Scientist: The target is sporulation protein YlmC, of the PRC-barrel domain family, from Halobellus.

Target sequence: MPNELAENLSGKEVMTSNGTYIGELHNIQMDVKTGTIGDLYVSPFENVRPEQHRFETTTDEGQQKFAIPVSRVKSVDDCVVVQQ

Starting nanobody, numbered sequentially along the chain: QVQLVESGGGLVQPGGSLRLSCVASGFSSKVFKYAAFGWFRQAPGKEREGLSRIGSAETGDTSYSDSVKGRFTISRDNAKNTVYLQMNSLKPEDTAVYYCARGYDSTFSVSNVKYWGQGTQVTVSS

Predicted structure:
């Protein structure tokens, strides 16, 4: 279930509400106990600085990802839109 | 697959006007509406410089570099997946290849551009 959902969302463009391109959705953290969605992990566009958007970062298999809390997600459709 | 195609360039006398169009293809209508777009230009022997940015259809915010503020106007038509640059009061120093860009931010940095158009030539000459 979580893997199937993550695969359907993987690769979607992620942008801010003012239209700035952030990167591509990589994965979604889920609490397997409650089924609640936590952070979205985003593969950053190479020149995006996380501090400009107050994104937390994490390392996944030696690669830097943005960790964006689901509370900042404004919409998920053909793309993911996050609040500034 | 994603393409940005500029048109509307040409030769114009100083003081004249041109309207550039940028047709975006390969986007869904929702992605186009949420995306920001910008215009850049590059004169021979110079670095590419940012001119203007228009935010998503939701915010509609616009910004301009000091060199074009008051003379150029960016706009978008979301039904046609098209971004425009209206250029008025053209000067010889506006001669350049003009590029439409996706992913442009308000700092006018080329480093944040995801997609470039092929460019359209604008020549301002008496």
């Amino acid at each position: 279930m979580p893997n199937e959902l993550a695969e359907n969302l993987s690769g979607k463009e992620v942008m801010t509400s003012n239209g700035t391109y952030i990167g591509e959705l990589h994965n979604i953290q889920m609490d397997v106990k409650t089924g609640t969605i936590g952070d979205l992990y985003v593969s950053p566009f190479e020149n995006v600085r996380p501090e400009q958007h107050r994104f937390e970062t994490t390392t996944d298999e030696g690669q830097q990802k943005f960790a964006i809390p689901v509370s900042r997600v404004k919409s998920v459709d053909d793309c993911v839109v996050v609040q500034q | 697959q994603v393409q940005l195609v500029e048109s509307g360039g040409g030769l114009v006398q100083p003081g004249g006007s041109l309207r550039l169009s940028c047709v975006a293809s390969g986007f869904s209508s929702k992605v186009f509406k949420y995306a920001a777009f910008g215009w850049f230009r590059q004169a021979p022997g110079k670095e590419r410089e940012g001119l203007s940015r228009i935010g998503s259809a939701e915010t509609g915010d616009t910004s301009y570099s000091d060199s074009v503020k008051g003379r150029f106007t960016i706009s978008r038509d979301n039904a046609k997946n098209t971004v425009y640059l209206q250029m008025n009061s053209l000067k010889p120093e506006d001669t350049a290849v003009y590029y439409c860009a996706r992913g442009y931010d308000s700092t006018f940095s080329v480093s944040n551009v995801k997609y470039w158009g092929q460019g359209t030539q604008v020549t301002v000459s008496s």

All structures and binding effects here are computed, not measured.

Does K30R, in the binder's CDR1, leave binding unchanged?

Colleague: No, predicted binding goes up, and R30 is kept. Both side chains form a salt bridge with target D77, while lysine's packing there and a hydrogen bond from binder S111 to target N47 disappear. Arginine's broader charged group may suit the aspartate, but the contacts don't establish why it wins.

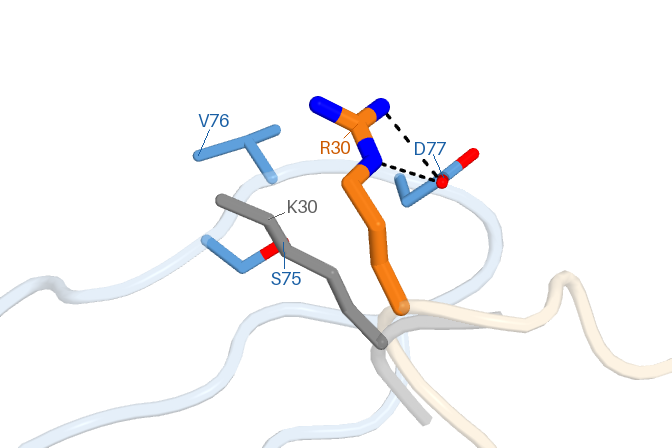
K30R near target S75, V76 and D77, with the old side chain gray, the new one orange and target residues blue. Only one of the repeated predictions is pictured each time, with dashes for its possible hydrogen bonds; the discussion ignores those that don't recur across predictions.

Scientist: If we introduce D105S in CDR3, should we expect improvement?

Colleague: No, expect a large decline from the best design so far. Aspartate rests against target T20, and with serine the binder has no reliable placement. That contact seems too modest to explain it, so aspartate may also shape the loop.

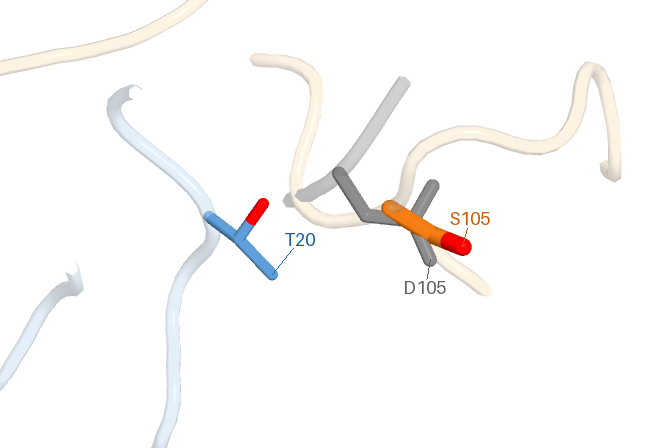
D105S beside target T20.

Scientist: Does K114R, also in CDR3, strengthen binding?

Colleague: No, predicted binding gets weaker. Lysine forms a salt bridge with target E13 and lies against target Y21, whereas the arginine design's position is uncertain. Since the charge is preserved, shape probably matters too.

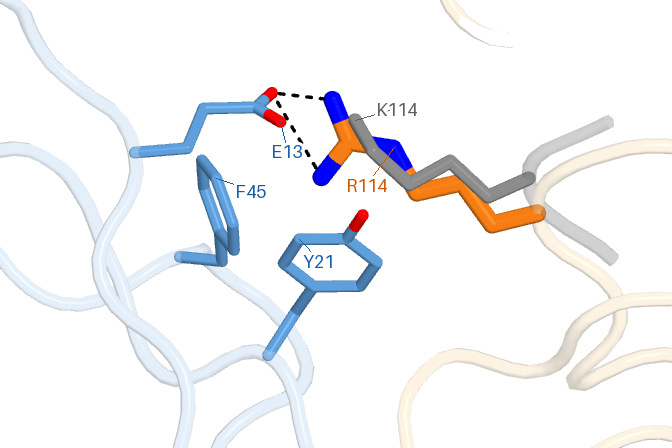
K114R with target E13, Y21 and F45.

Scientist: Tell me whether E58H+N112T, in CDR2 and CDR3, binds better or worse than the best design so far.

Colleague: Worse, by prediction. Binder E58's salt bridge to target K74 and binder N112's faint contact with target N47 give way to no stable contact. Binder R30 also loses its bridge to target D77, and binder S56 its hold on target S17 and N18. The lost bridges are a plausible cause, though the two replacements can't be separated.

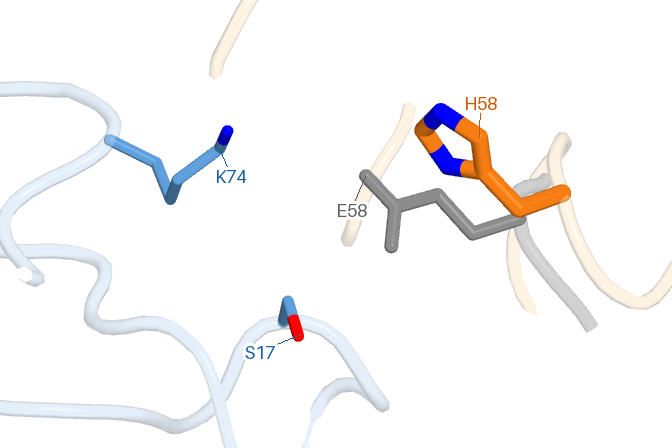
E58H near target S17 and K74.

Scientist: Is Y34S+E58T, in CDR1 and CDR2, harmful or helpful to the complex?

Colleague: Very harmful in the model, which finds no convincing arrangement. Binder Y34 sits against target S17, K74 and V81, with a backbone hydrogen bond to target G19. This design removes both that ring and the charge facing target K74, and either loss could be responsible.

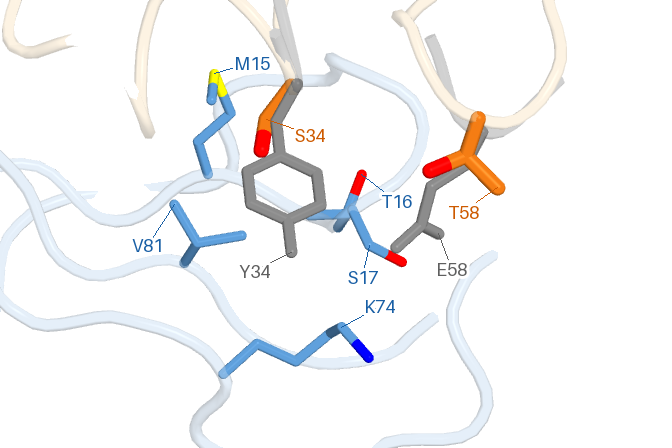
Y34S+E58T laid onto the earlier pose, with target M15, T16, S17, K74 and V81.

Scientist: What would you expect if S28Y were applied to CDR1?

Colleague: Expect roughly unchanged binding, so serine stays. It hydrogen-bonds to target D77 and, through backbone, D78, while tyrosine only grazes D77. New contacts from binder R30 to target V76 and binder V31 to target V81 may compensate.

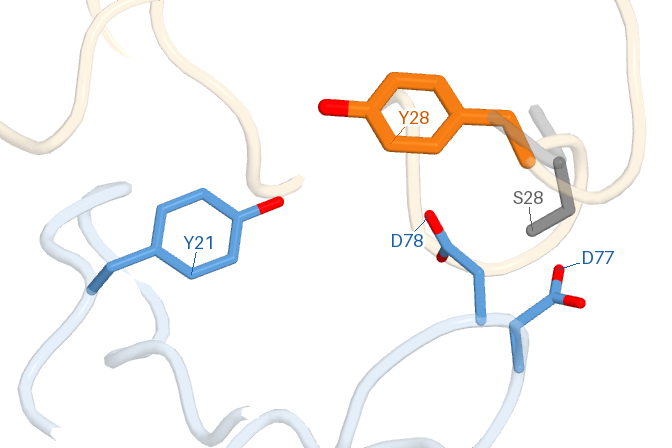
S28Y with target Y21, D77 and D78.

Scientist: Does K114V leave binding unchanged?

Colleague: No, predicted binding drops sharply, with no dependable pose. Valine is uncharged, so it cannot replace the bridge to target E13, and it may be too short to reach target Y21.

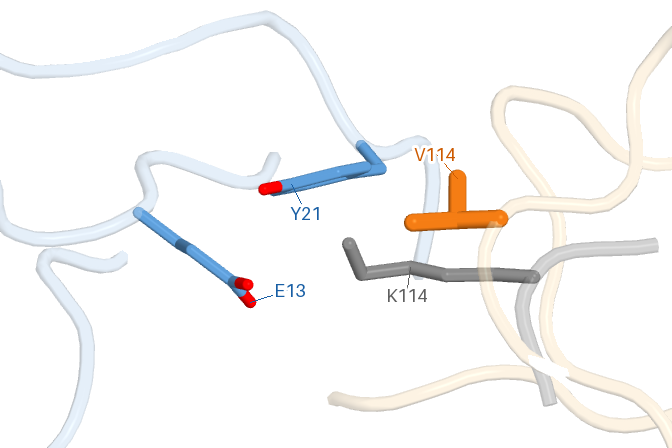
K114V beside target E13 and Y21.

Scientist: If we introduce K114L, should the binder improve?

Colleague: No, expect a steep decline, again with uncertain placement. Leucine offers more hydrocarbon than valine for target Y21, but that apparently can't substitute for a charge facing target E13.

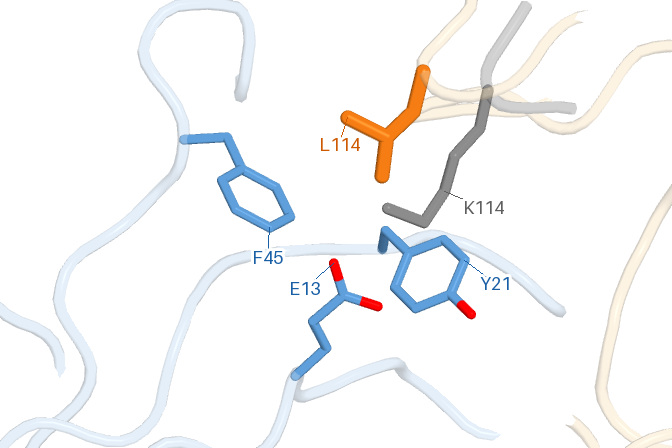
K114L with target E13, Y21 and F45.

Scientist: Does Y115F, next along CDR3, strengthen binding?

Colleague: No, predicted binding stays about the same, and tyrosine remains. It only brushes target E13 and Y21, and phenylalanine makes no lasting contact, so the hydroxyl seems to contribute little.

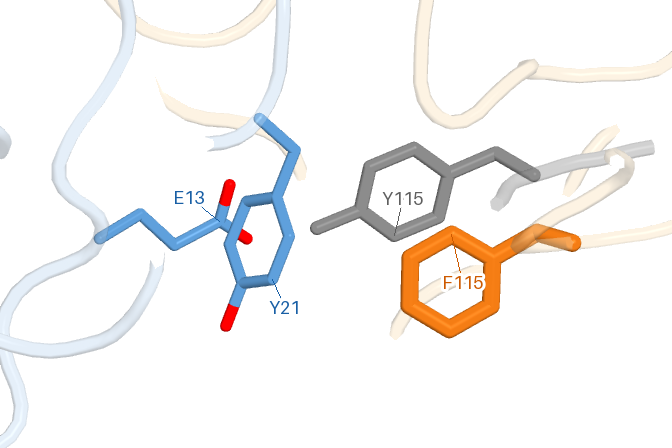
Y115F near target E13 and Y21.

Scientist: Is K114G better or worse than the best design so far?

Colleague: Far worse, the model predicts, and no clear pose emerges. Glycine has neither the amine for target E13 nor the carbon chain for target Y21, and it may loosen the loop.

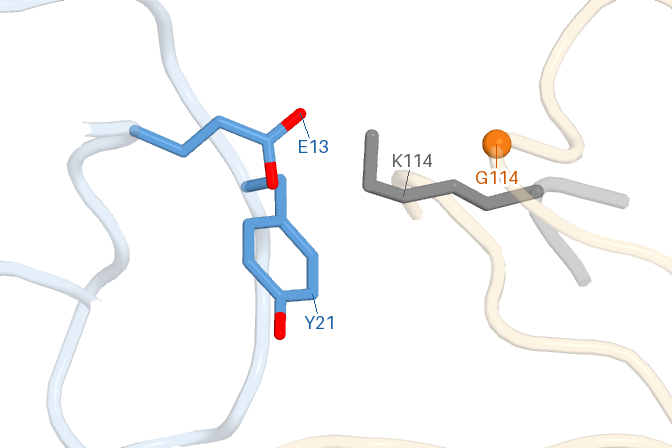
K114G with target E13 and Y21.

Scientist: Is T107E, in CDR3, harmful or helpful?

Colleague: It is predicted to be harmful. Threonine has no consistent target contact, yet with glutamate the binder's placement becomes doubtful. The contacts don't explain this.

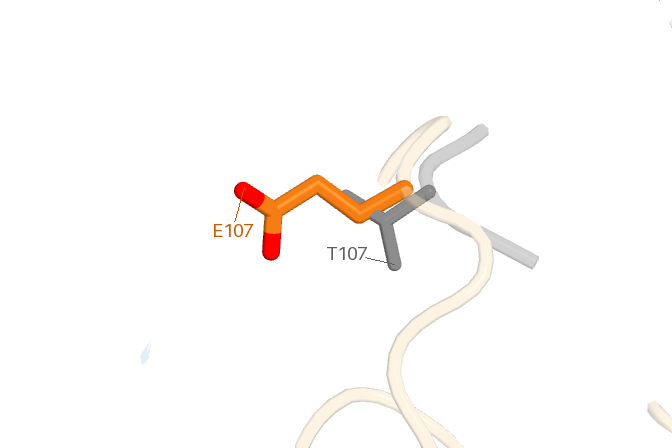
T107E, with no target residue close enough to draw.

Scientist: What would you expect from V31H in CDR1?

Colleague: Expect about equal binding, so it isn't adopted. Valine touches target D77 and C79. Histidine spreads over target S75 through C79 and V81, hydrogen-bonding to S75 and D78, and binder Y115 gains a bond to target E13. However, binder R30 loses its bridge to target D77, which may cancel those gains.

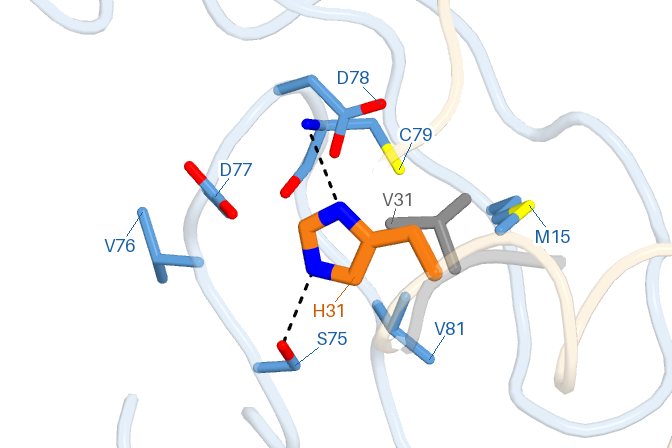
V31H among target M15, S75 through C79, and V81.

Scientist: Does V31T leave binding unchanged?

Colleague: No, predicted binding goes up, and T31 joins R30 in the best design so far. Threonine keeps the contact with target C79 and shifts from target D77 to D78, forming a hydrogen bond. Histidine makes that bond too, so the advantage may lie in adding it at valine's size without disturbing neighbours.

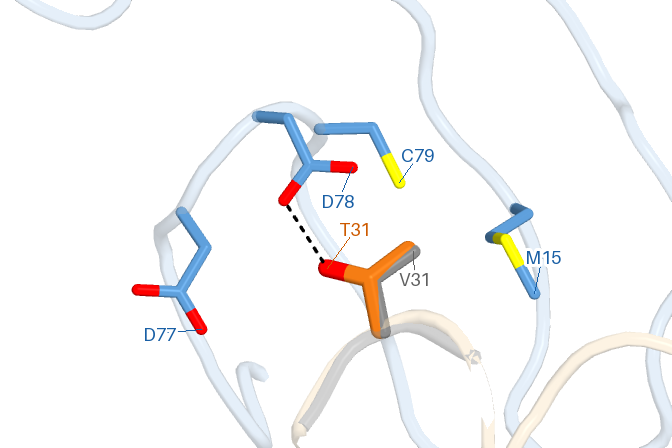
V31T with target M15, D77, D78 and C79.

Scientist: If we introduce D105G, should we expect improvement?

Colleague: No, expect a large decline. Contact with target T20 nearly vanishes, although binder T31 and Y34 gain packing against target M15, and binder A36 a backbone bond to target G19. As with serine, losing aspartate may unsettle CDR3.

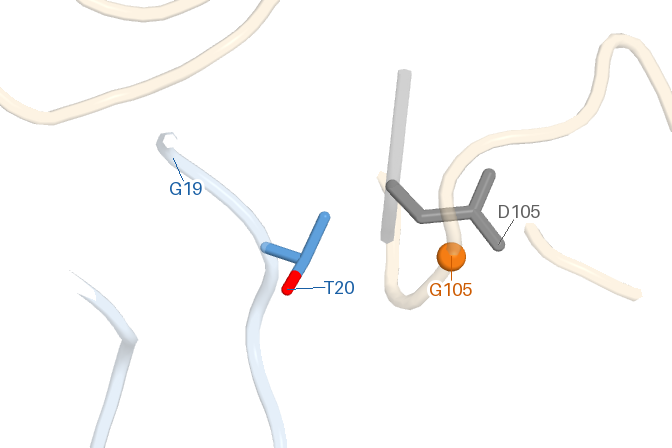
D105G near target G19 and T20.

Scientist: Does A35S+A36V, in CDR1, strengthen binding?

Colleague: Yes, predicted binding strengthens, and both are carried forward. Binder position 35 skims target M15 and G19 either way, while V36 adds a light touch on target N18 to alanine's on G19. Binder Y104 loses contact with target F45. These changes don't explain the gain, and neither replacement can take sole credit.

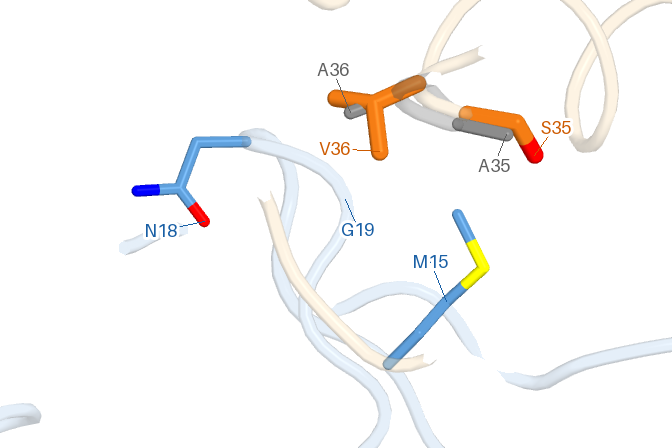
A35S+A36V beside target M15, N18 and G19.

Scientist: Tell me whether E58D+Y104V binds better or worse than the best design so far.

Colleague: Far worse by prediction, without a trustworthy pose. Binder E58 bridges to target K74 and hydrogen-bonds to target S17 and Q83. In CDR3, Y104 lies against target Y21 and pairs with its backbone. Aspartate may fall short, and valine lacks the ring, but their separate effects are unknown.

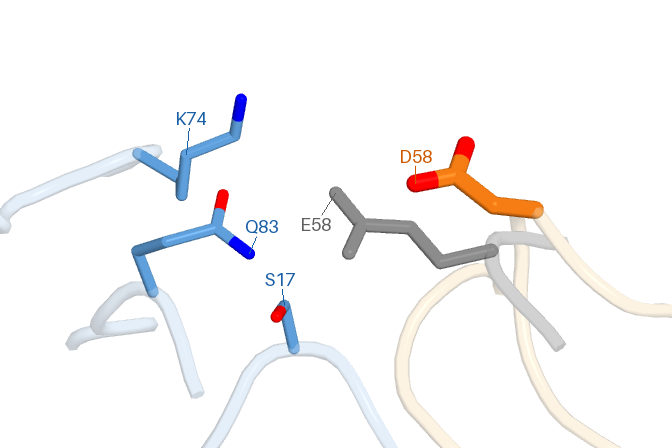
E58D laid onto the earlier pose, with target S17, K74 and Q83.

Scientist: Is R30H harmful or helpful?

Colleague: Neither; it is modelled as roughly neutral, so arginine stays. Both contact target S75 and D77, but histidine trades the salt bridge for a hydrogen bond to S75 and contact with target C79. Among other shifts, binder S28 and T31 lose some packing, and binder R102 swaps a bond to target G19 for a bridge to target E13. The exchanges seem to balance.

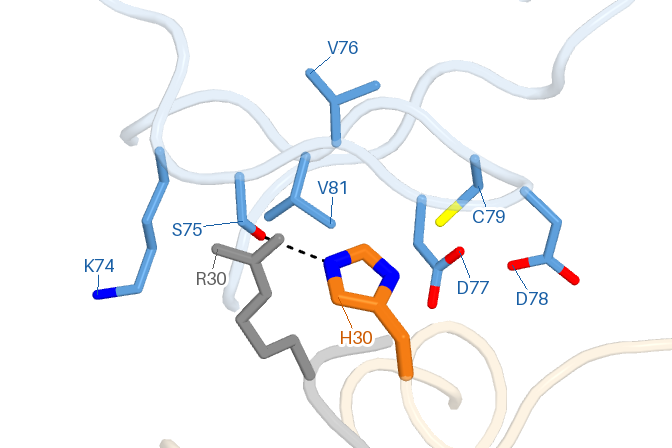
R30H with target K74 through C79, and V81.

Scientist: What would you expect from R30L?

Colleague: Expect weaker binding. Leucine lies against target S75, V76, D77 and V81 but gives up the salt bridge, and binder Y34 loses its backbone bond to target G19. Other shifts resemble those with histidine, suggesting that this spot prefers a side chain capable of polar bonds.

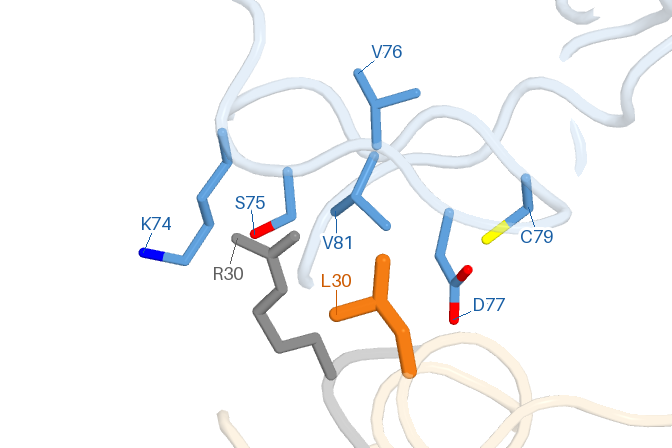
R30L with target K74 through D77, C79 and V81.

Scientist: Which design comes out best overall?

Colleague: K30R+V31T+A35S+A36V. It is predicted to bind far better than the start, with moderate confidence in the modelled interface.

Its sequence: QVQLVESGGGLVQPGGSLRLSCVASGFSSRTFKYSVFGWFRQAPGKEREGLSRIGSAETGDTSYSDSVKGRFTISRDNAKNTVYLQMNSLKPEDTAVYYCARGYDSTFSVSNVKYWGQGTQVTVSS

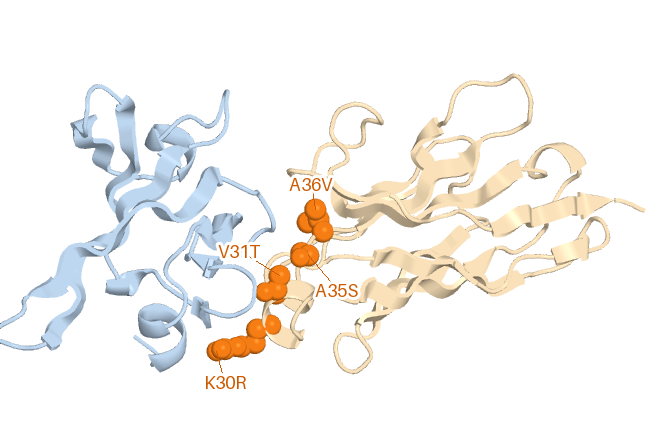
The whole final complex, with the target pale blue, the binder pale orange and side chains that differ from the start as orange spheres.

Scientist: What does this target want from a binder?

Colleague: The predictions favor polar CDR1 partners for the target's acidic D77 and D78 loop: arginine or histidine at binder position 30 and a compact threonine at 31, along with S35 and V36 as a pair. In CDR3, they favor lysine at 114 for target E13 and Y21, and aspartate at 105 beside target T20. They also support keeping binder Y34 and E58 around target S17 and K74, and binder Y104 along target Y21, though that evidence comes only from paired replacements.

They argue against leucine at binder position 30, glutamate at 107, shrinking D105, and exchanging K114, even for arginine. Extra contacts alone don't reliably improve predicted binding.